# Designing a minibinder for the ribonuclease P protein

The target is the ribonuclease P protein component from Buchnera aphidicola.

Target sequence: MNKNYFFSKKLRLLNYVDINKVYKNHSFFRIKAFQMIILSRLSYLEYPRLCINISKKYIKLSCDRNRIKRLVRESFRKLQYDLIKMDYIILFTSNISNISNIILNRNLGNLWNYYVFPNY

Starting minibinder: EELSESEEERLLRVLREAFKAARYMLQLYERANRRRRASGGDDDVEVYPDPALFSPSAVAAEIKEEFGPSPAEARRLVERALERYARANR

Modelled complex:
């Protein structure tokens, strides 16, 4: 069938219990790079899910948080069929609000690529 | 209580992908750690797998929690997935 690349509702990691599992005892893999952290946990679903956690402590303006959320969702939805099928939480370790969209998109692509099986 | 055949086939498919993912993540972890040790710890990339999450007993516990079959059924599904994975990787 035709693939869609929408950030559809099923790709959203919203369940509090499932989110806590990724944080606590069930992360198989954690990558920290580009002032971002990806936490991941096997979900045993046939599609990936994403939760975005941006702390107001680091990124104080709501317009900046919304811009970053949009870029994260855009990069994720475009890779939804290539990403390893896990529950993902993305965290930020510093204020990156002054990083351009071009650089942030590149950094996000490089970060997500760790969760894509290599082609040979 | 038993799962239907289509449910079992779906779970076996996702377990095969999970084991493949776990193996890849361990390989990535070992590469990142070699690079970090060689650079004295200044690498921008840090990888932190939890090896305890890769054991068959840990996977069986997760299957029971997520899908709700009996512990014996969850272990059976994990064993079947491991057999299929081993056969595919001979």
């Amino acid at each position: 069938m035709n693939k869609n690349y929408f950030f559809s509702k099923k790709l959203r990691l919203l369940n509090y219990v499932d989110i806590n599992k990724v944080y606590k005892n069930h992360s198989f893999f954690r990558i920290k790079a580009f002032q971002m952290i990806i936490l991941s946990r096997l979900s045993y679903l046939e599609y990936p899910r994403l939760c975005i956690n941006i702390s107001k402590k680091y990124i104080k303006l709501s317009c900046d948080r919304n811009r970053i959320k949009r870029l994260v969702r855009e990069s994720f939805r475009k890779l939804q069929y290539d990403l390893i099928k896990m529950d993902y939480i993305i965290l930020f370790t510093s204020n990156i609000s002054n990083i351009s969209n071009i650089i942030l998109n590149r950094n996000l692509g490089n970060l997500w690529n760790y969760y894509v099986f290599p082609n040979y | 209580e038993e799962l239907s055949e289509s449910e079992e086939e779906r779970l076996l498919r996702v377990l095969r992908e999970a084991f493949k993912a776990a193996r890849y993540m361990l390989q990535l972890y070992e590469r990142a750690n070699r690079r970090r040790r060689a650079s004295g710890g200044d690498d921008d990339v840090e990888v932190y797998p939890d090896p305890a999450l890769f054991s068959p007993s840990a996977v069986a516990a997760e299957i029971k929690e997520e899908f709700g079959p009996s512990p014996a059924e969850a272990r059976r599904l994990v064993e079947r997935a491991l057999e299929r994975y081993a056969r595919a990787n001979r």

All structures and effects described here come from a structural model: they are plausible predictions that no experiment has checked.

## The first helix, strand and loops

The first mutant changes the binder's Ala21 to Gly, Asp50 to Asn and Phe54 to Leu, and the modelled interaction gets much weaker. Ala21, in the first helix, lay against the target's Ile84, while strand residue Asp50 and loop residue Phe54 sat by its Phe28. Lost nonpolar surface may be why the model cannot place this mutant reliably. The starting sequence remains the best design so far, the base for each mutant until one improves on it.

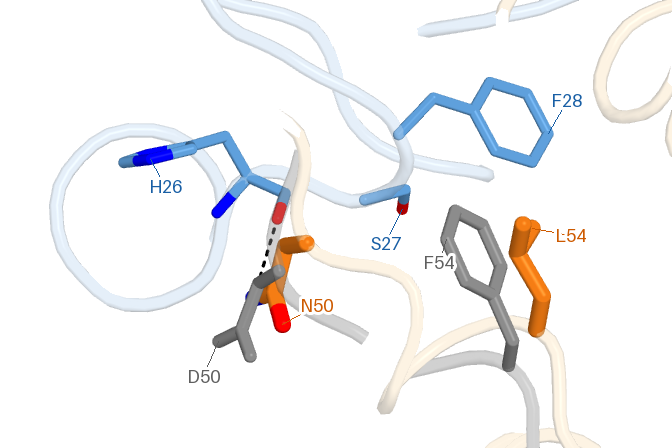
Asp50 to Asn and Phe54 to Leu near the target's His26, Ser27 and Phe28, with old side chains gray, new ones orange and target residues blue. Here and below, any dashes link polar atoms that lie close in one sampled model; the discussion ignores those that don't recur across predictions.

With Met25 to Ser and Leu53 to Met, the binder is far less likely to bind, by the model. Helix residue Met25 touched the target's Phe29, and loop residue Leu53 covered its His26, Ser27 and Phe28. No dependable complex emerges, perhaps because small, polar serine cannot replace methionine against an aromatic ring.

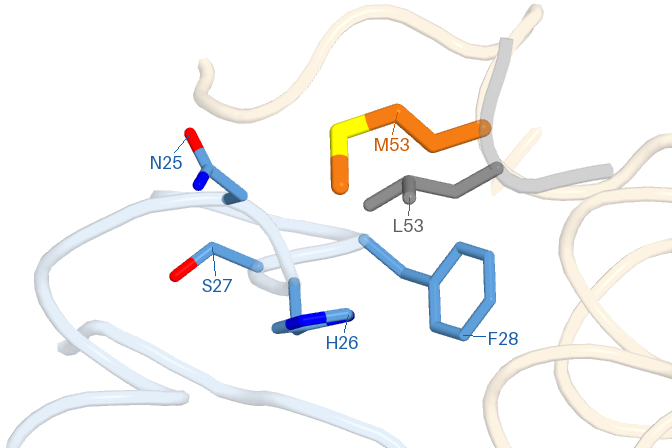
Leu53 to Met, laid onto the earlier pose, beside the target's His26, Ser27 and Phe28.

Val45 to Ile with Leu53 to Ala, both in loops, is predicted to be harmless but brings no gain. Isoleucine still meets the target's Tyr114, alanine keeps only its Ser27, and binder Tyr48 loses a backbone hydrogen bond to target Arg30. Leucine's bulk at 53 appears dispensable.

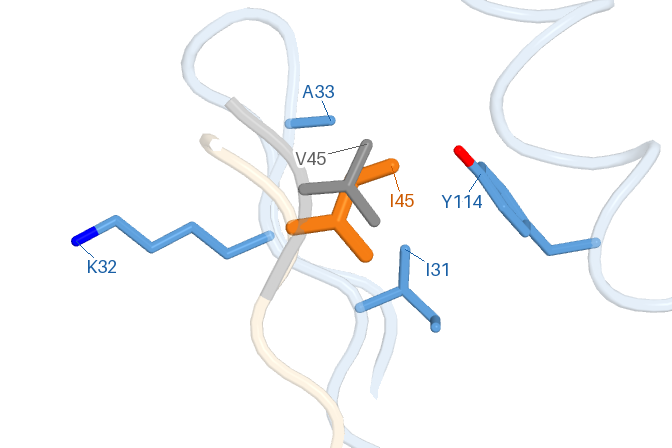
Val45 to Ile near the target's Lys32 and Tyr114.

The modelled interface deteriorates with Arg10 to Phe, Lys20 to Arg and Glu46 to Lys. In the first helix, Arg10 touched the target's Glu46 and Lys20 its Phe117. The binder's own Glu46 paired backbones with target Lys32, so lysine here could bring like charges together, though the new pose is too uncertain to tell.

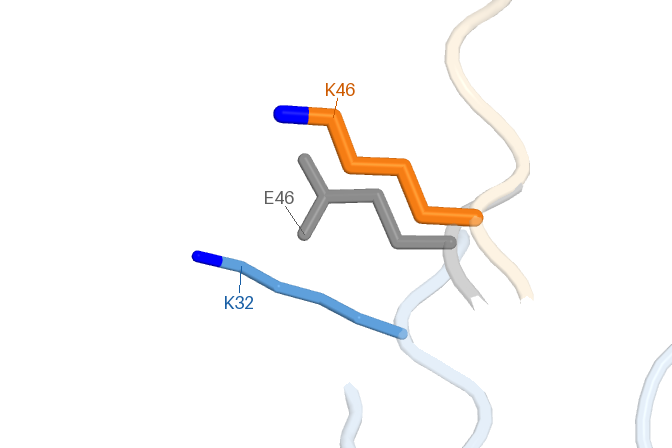
Binder Glu46 to Lys beside the target's Lys32.

## Both helices and the strand edge

Met25 to Gln with Glu66 to Asp makes the modelled interaction much weaker, leaving no trustworthy pose. Glutamine brings a polar amide to the target's Phe29. In the second helix, shorter aspartate may miss the salt bridges that Glu66 made with target Lys21 and Arg41.

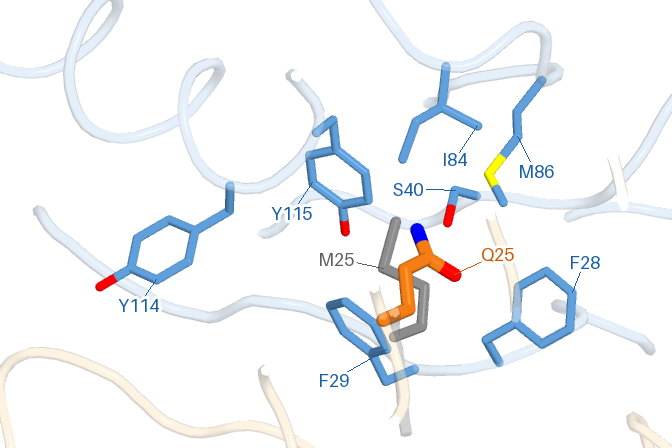
Met25 to Gln among the target's Phe29, Ile84, Met86 and Tyr115.

Val14 to Pro and Tyr24 to Phe, both in the first helix, are predicted to be very harmful together. Val14 touched the target's Tyr44 and Glu46. Tyr24 rested on its Ile84, Phe117 and Pro118 and hydrogen-bonded to its Tyr114 backbone. Proline disrupts helices and phenylalanine lacks a hydroxyl, so either could explain the unresolved pose.

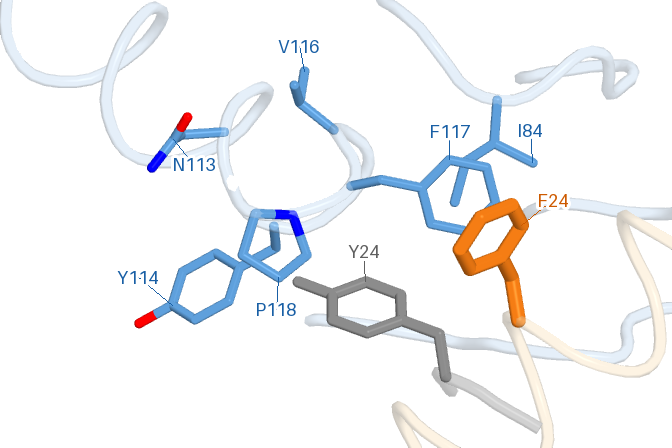
Tyr24 to Phe, laid onto the earlier pose, near the target's Ile84, Tyr114, Phe117 and Pro118.

After Met25 to Leu and Glu62 to Ala, the modelled interaction is about as strong as before. Leucine reaches beyond the target's Phe29 to Ile84, Met86 and Tyr115. In the second helix, alanine gives up a salt bridge to target Arg41 and a hydrogen bond to Tyr44, and the strand pairing also shifts. Gains and losses may cancel, and neither mutation is kept.

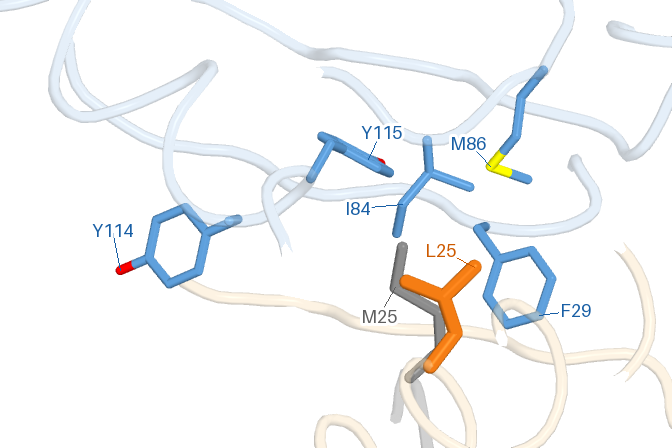
Met25 to Leu among the target's Phe29, Ile84, Met86 and Tyr115.

Pro49 to Lys with Glu65 to Asp also leaves the modelled interface about level. Strand position 49 only grazes the target's Phe28 either way, and second-helix position 65 loses a faint contact with its Lys21. Little seems to have depended on either.

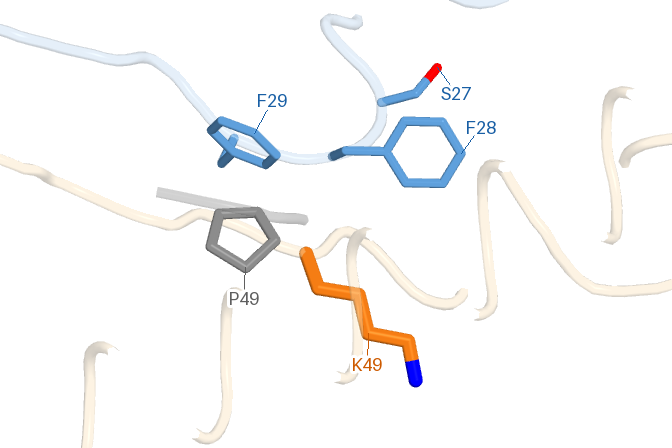
Pro49 to Lys beside the target's Ser27, Phe28 and Phe29.

Changing Arg10 to Asn and Leu15 to Lys makes the design much less likely to bind, by the model, which finds no firm placement. These first-helix residues touched the target's Glu46 and Tyr44, respectively. Asparagine removes a positive charge near an acid, while lysine puts one at a formerly hydrophobic contact.

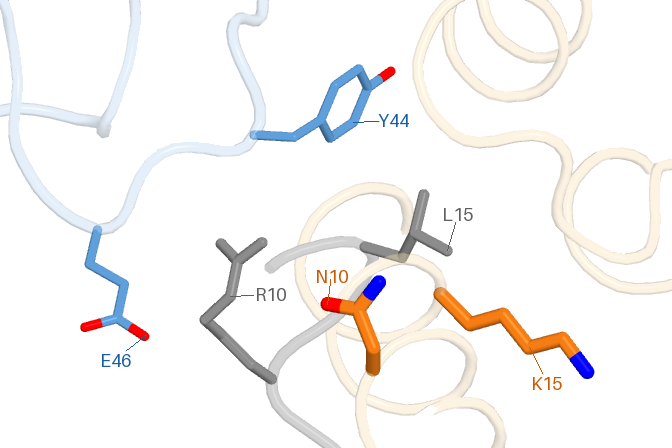
Arg10 to Asn and Leu15 to Lys near the target's Tyr44 and Glu46.

With Tyr48 to Ser, Pro49 to Tyr and Phe67 to Tyr, the modelled interface improves, making this the best design so far. On the strand, Ser48 keeps the backbone pairing with target Arg30 and adds a hydrogen bond to it, while Tyr49 settles against target Phe28 and Phe29. In the second helix, Tyr67 still touches target Tyr44 and now hydrogen-bonds to its backbone. Any of the three could contribute.

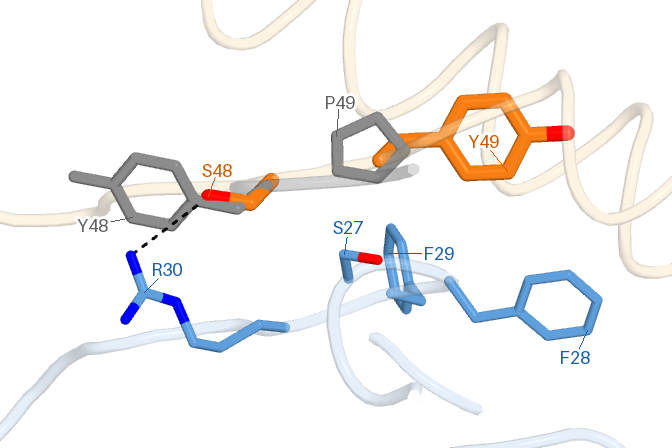
Tyr48 to Ser and Pro49 to Tyr along the target's Phe28, Phe29 and Arg30.

## Polar and aromatic contacts

Arg13 to Val, Tyr24 to Gln and Ser48 to Asp make the modelled interaction far weaker. First-helix Arg13 formed a salt bridge with the target's Glu46, which valine cannot do. Glutamine removes the ring against target Phe117, and aspartate alters the strand beside Arg30. The pose is unreliable and the cause cannot be singled out.

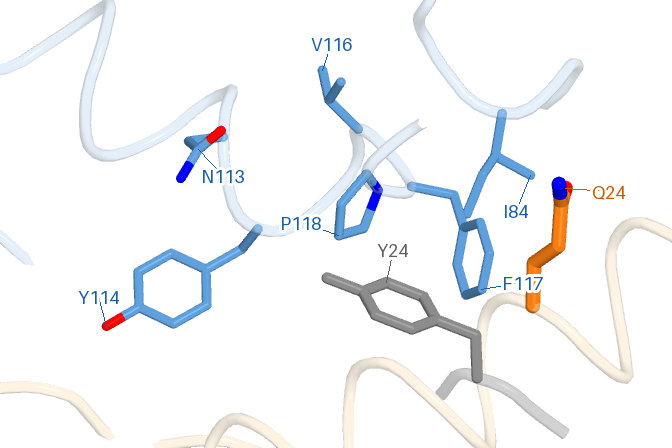
Tyr24 to Gln near the target's Ile84, Tyr114, Phe117 and Pro118.

Tyr49 to Asp with Glu62 to Asn is predicted to be harmful. Aspartate lets go of the target's Phe28 and Phe29, and neighboring Ser48 loses its backbone bond to target Arg30. Uncharged Asn62 stays on target Tyr44 but forfeits the Arg41 salt bridge.

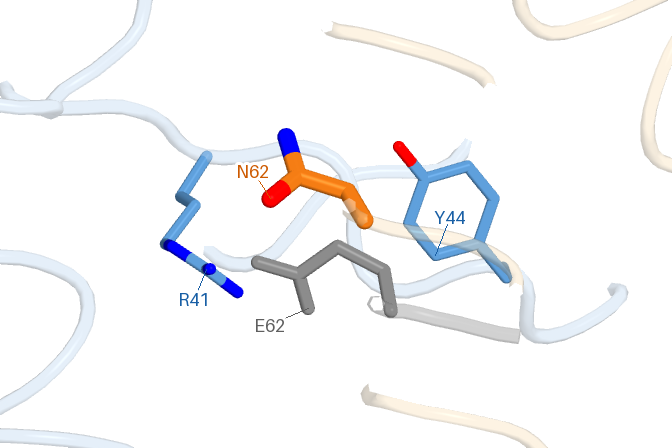
Glu62 to Asn beside the target's Arg41 and Tyr44.

The modelled interface also deteriorates with Tyr24 to Met and Glu62 to Ala. Methionine keeps the nonpolar contacts and adds target Val116, but loses the hydrogen bond to the Tyr114 backbone. Alanine again drops the bridge to target Arg41. Since Ala62 appeared in a neutral mutant earlier, losing tyrosine is the likelier cause.

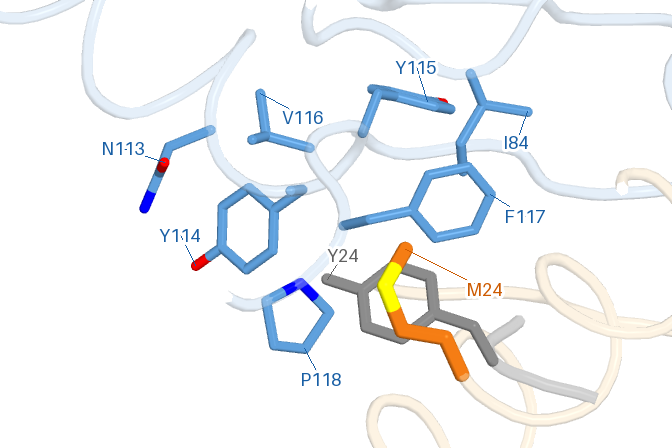
Tyr24 to Met near the target's Ile84, Tyr114, Val116 and Phe117.

By the model, Arg10 to Glu with Glu46 to Gln leaves the binder far less likely to bind, with no settled pose. Arg10 now has a salt bridge to the target's Glu46, which glutamate would probably turn into repulsion. On the binder's strand, glutamine removes the negative charge beside target Lys32.

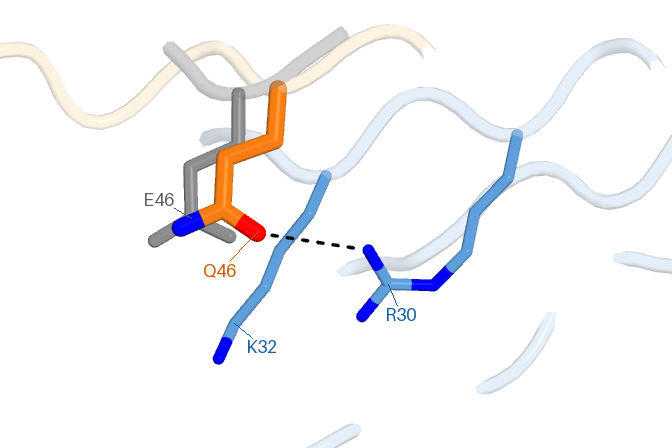
Binder Glu46 to Gln near the target's Arg30 and Lys32.

## Packing along the helices

Val14 to Ile with Met25 to Leu makes the modelled interaction stronger, and both are carried forward. Position 14 still meets the target's Tyr44 and Glu46, and position 25 its Phe29, Met86 and Tyr115. The partners are unchanged, so contacts do not explain the gain, though a snugger hydrophobic fit might.

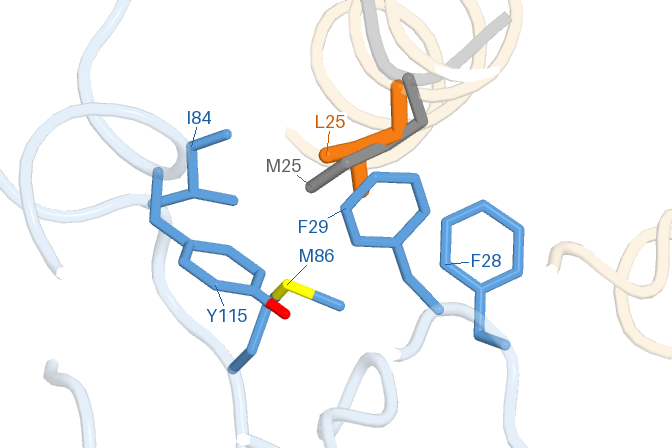
Met25 to Leu among the target's Phe29, Met86 and Tyr115.

Leu53 to Gly with Glu66 to Met is predicted to be helpful, giving a new best design so far. Glycine merely brushes the target's His26 and Ser27. Glu66 by now touched only target Leu45, whereas methionine spreads across Ser43, Tyr44 and Leu45, suggesting that this spot suits a long nonpolar side chain.

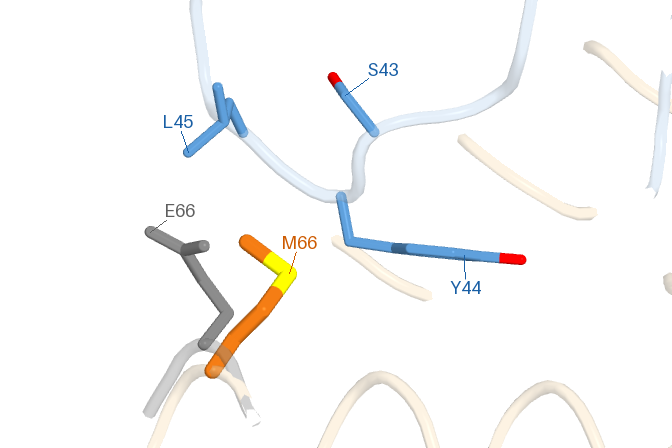
Glu66 to Met against the target's Ser43, Tyr44 and Leu45.

With Ala21 to Gln, Val45 to Pro and Glu62 to Ala, the modelled interface deteriorates sharply. Glutamine extends past the target's Ile84 to Leu42 and Phe117, placing an amide among hydrophobic groups. Proline still touches target Tyr114, but binder Tyr24 loses its hydrogen bond there. Alanine sacrifices salt bridges to target Lys21 and Arg41. Crowding at 21 is one possible cause.

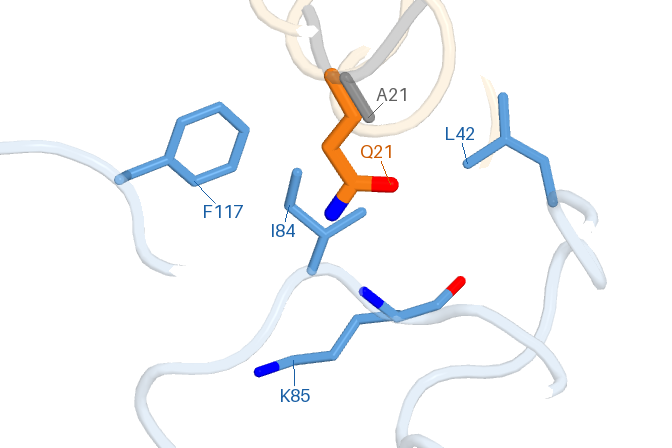
Ala21 to Gln among the target's Leu42, Ile84 and Phe117.

## The whole interface

The best design overall carries Val14 to Ile, Met25 to Leu, Tyr48 to Ser, Pro49 to Tyr, Leu53 to Gly, Glu66 to Met and Phe67 to Tyr. It is confidently placed and, by the model, much more likely to bind than the starting design.

Final sequence: EELSESEEERLLRILREAFKAARYLLQLYERANRRRRASGGDDDVEVSYDPAGFSPSAVAAEIKEMYGPSPAEARRLVERALERYARANR

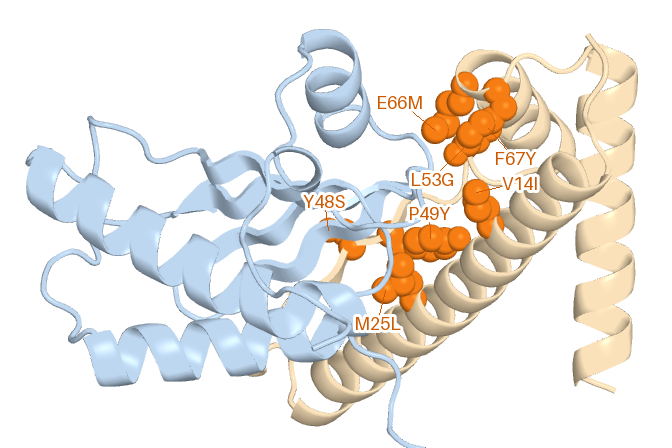
The final complex, with the target pale blue, the binder pale orange and side chains that differ from the start as orange spheres.

Because the mutations came in groups, preferences at single positions are inferences. The predictions favor a first helix with alanine at 21 against the target's Ile84, leucine at 25 against its Phe29, Met86 and Tyr115, and tyrosine at 24 for both packing and a backbone hydrogen bond. Around the target's Tyr44 they favor nonpolar side chains at 14, 15 and 66, plus tyrosine at 67.

They also favor a strand that pairs with the target's backbone, with serine at 48 and an aromatic at 49. Charges should be complementary: arginines at 10 and 13 facing the target's Glu46, and glutamates at 46 and 62 near its Lys32 and Arg41. Position 53 can be small. Avoid polar residues at the hydrophobic contacts, reversed charges, proline within the first helix and replacements for Tyr24.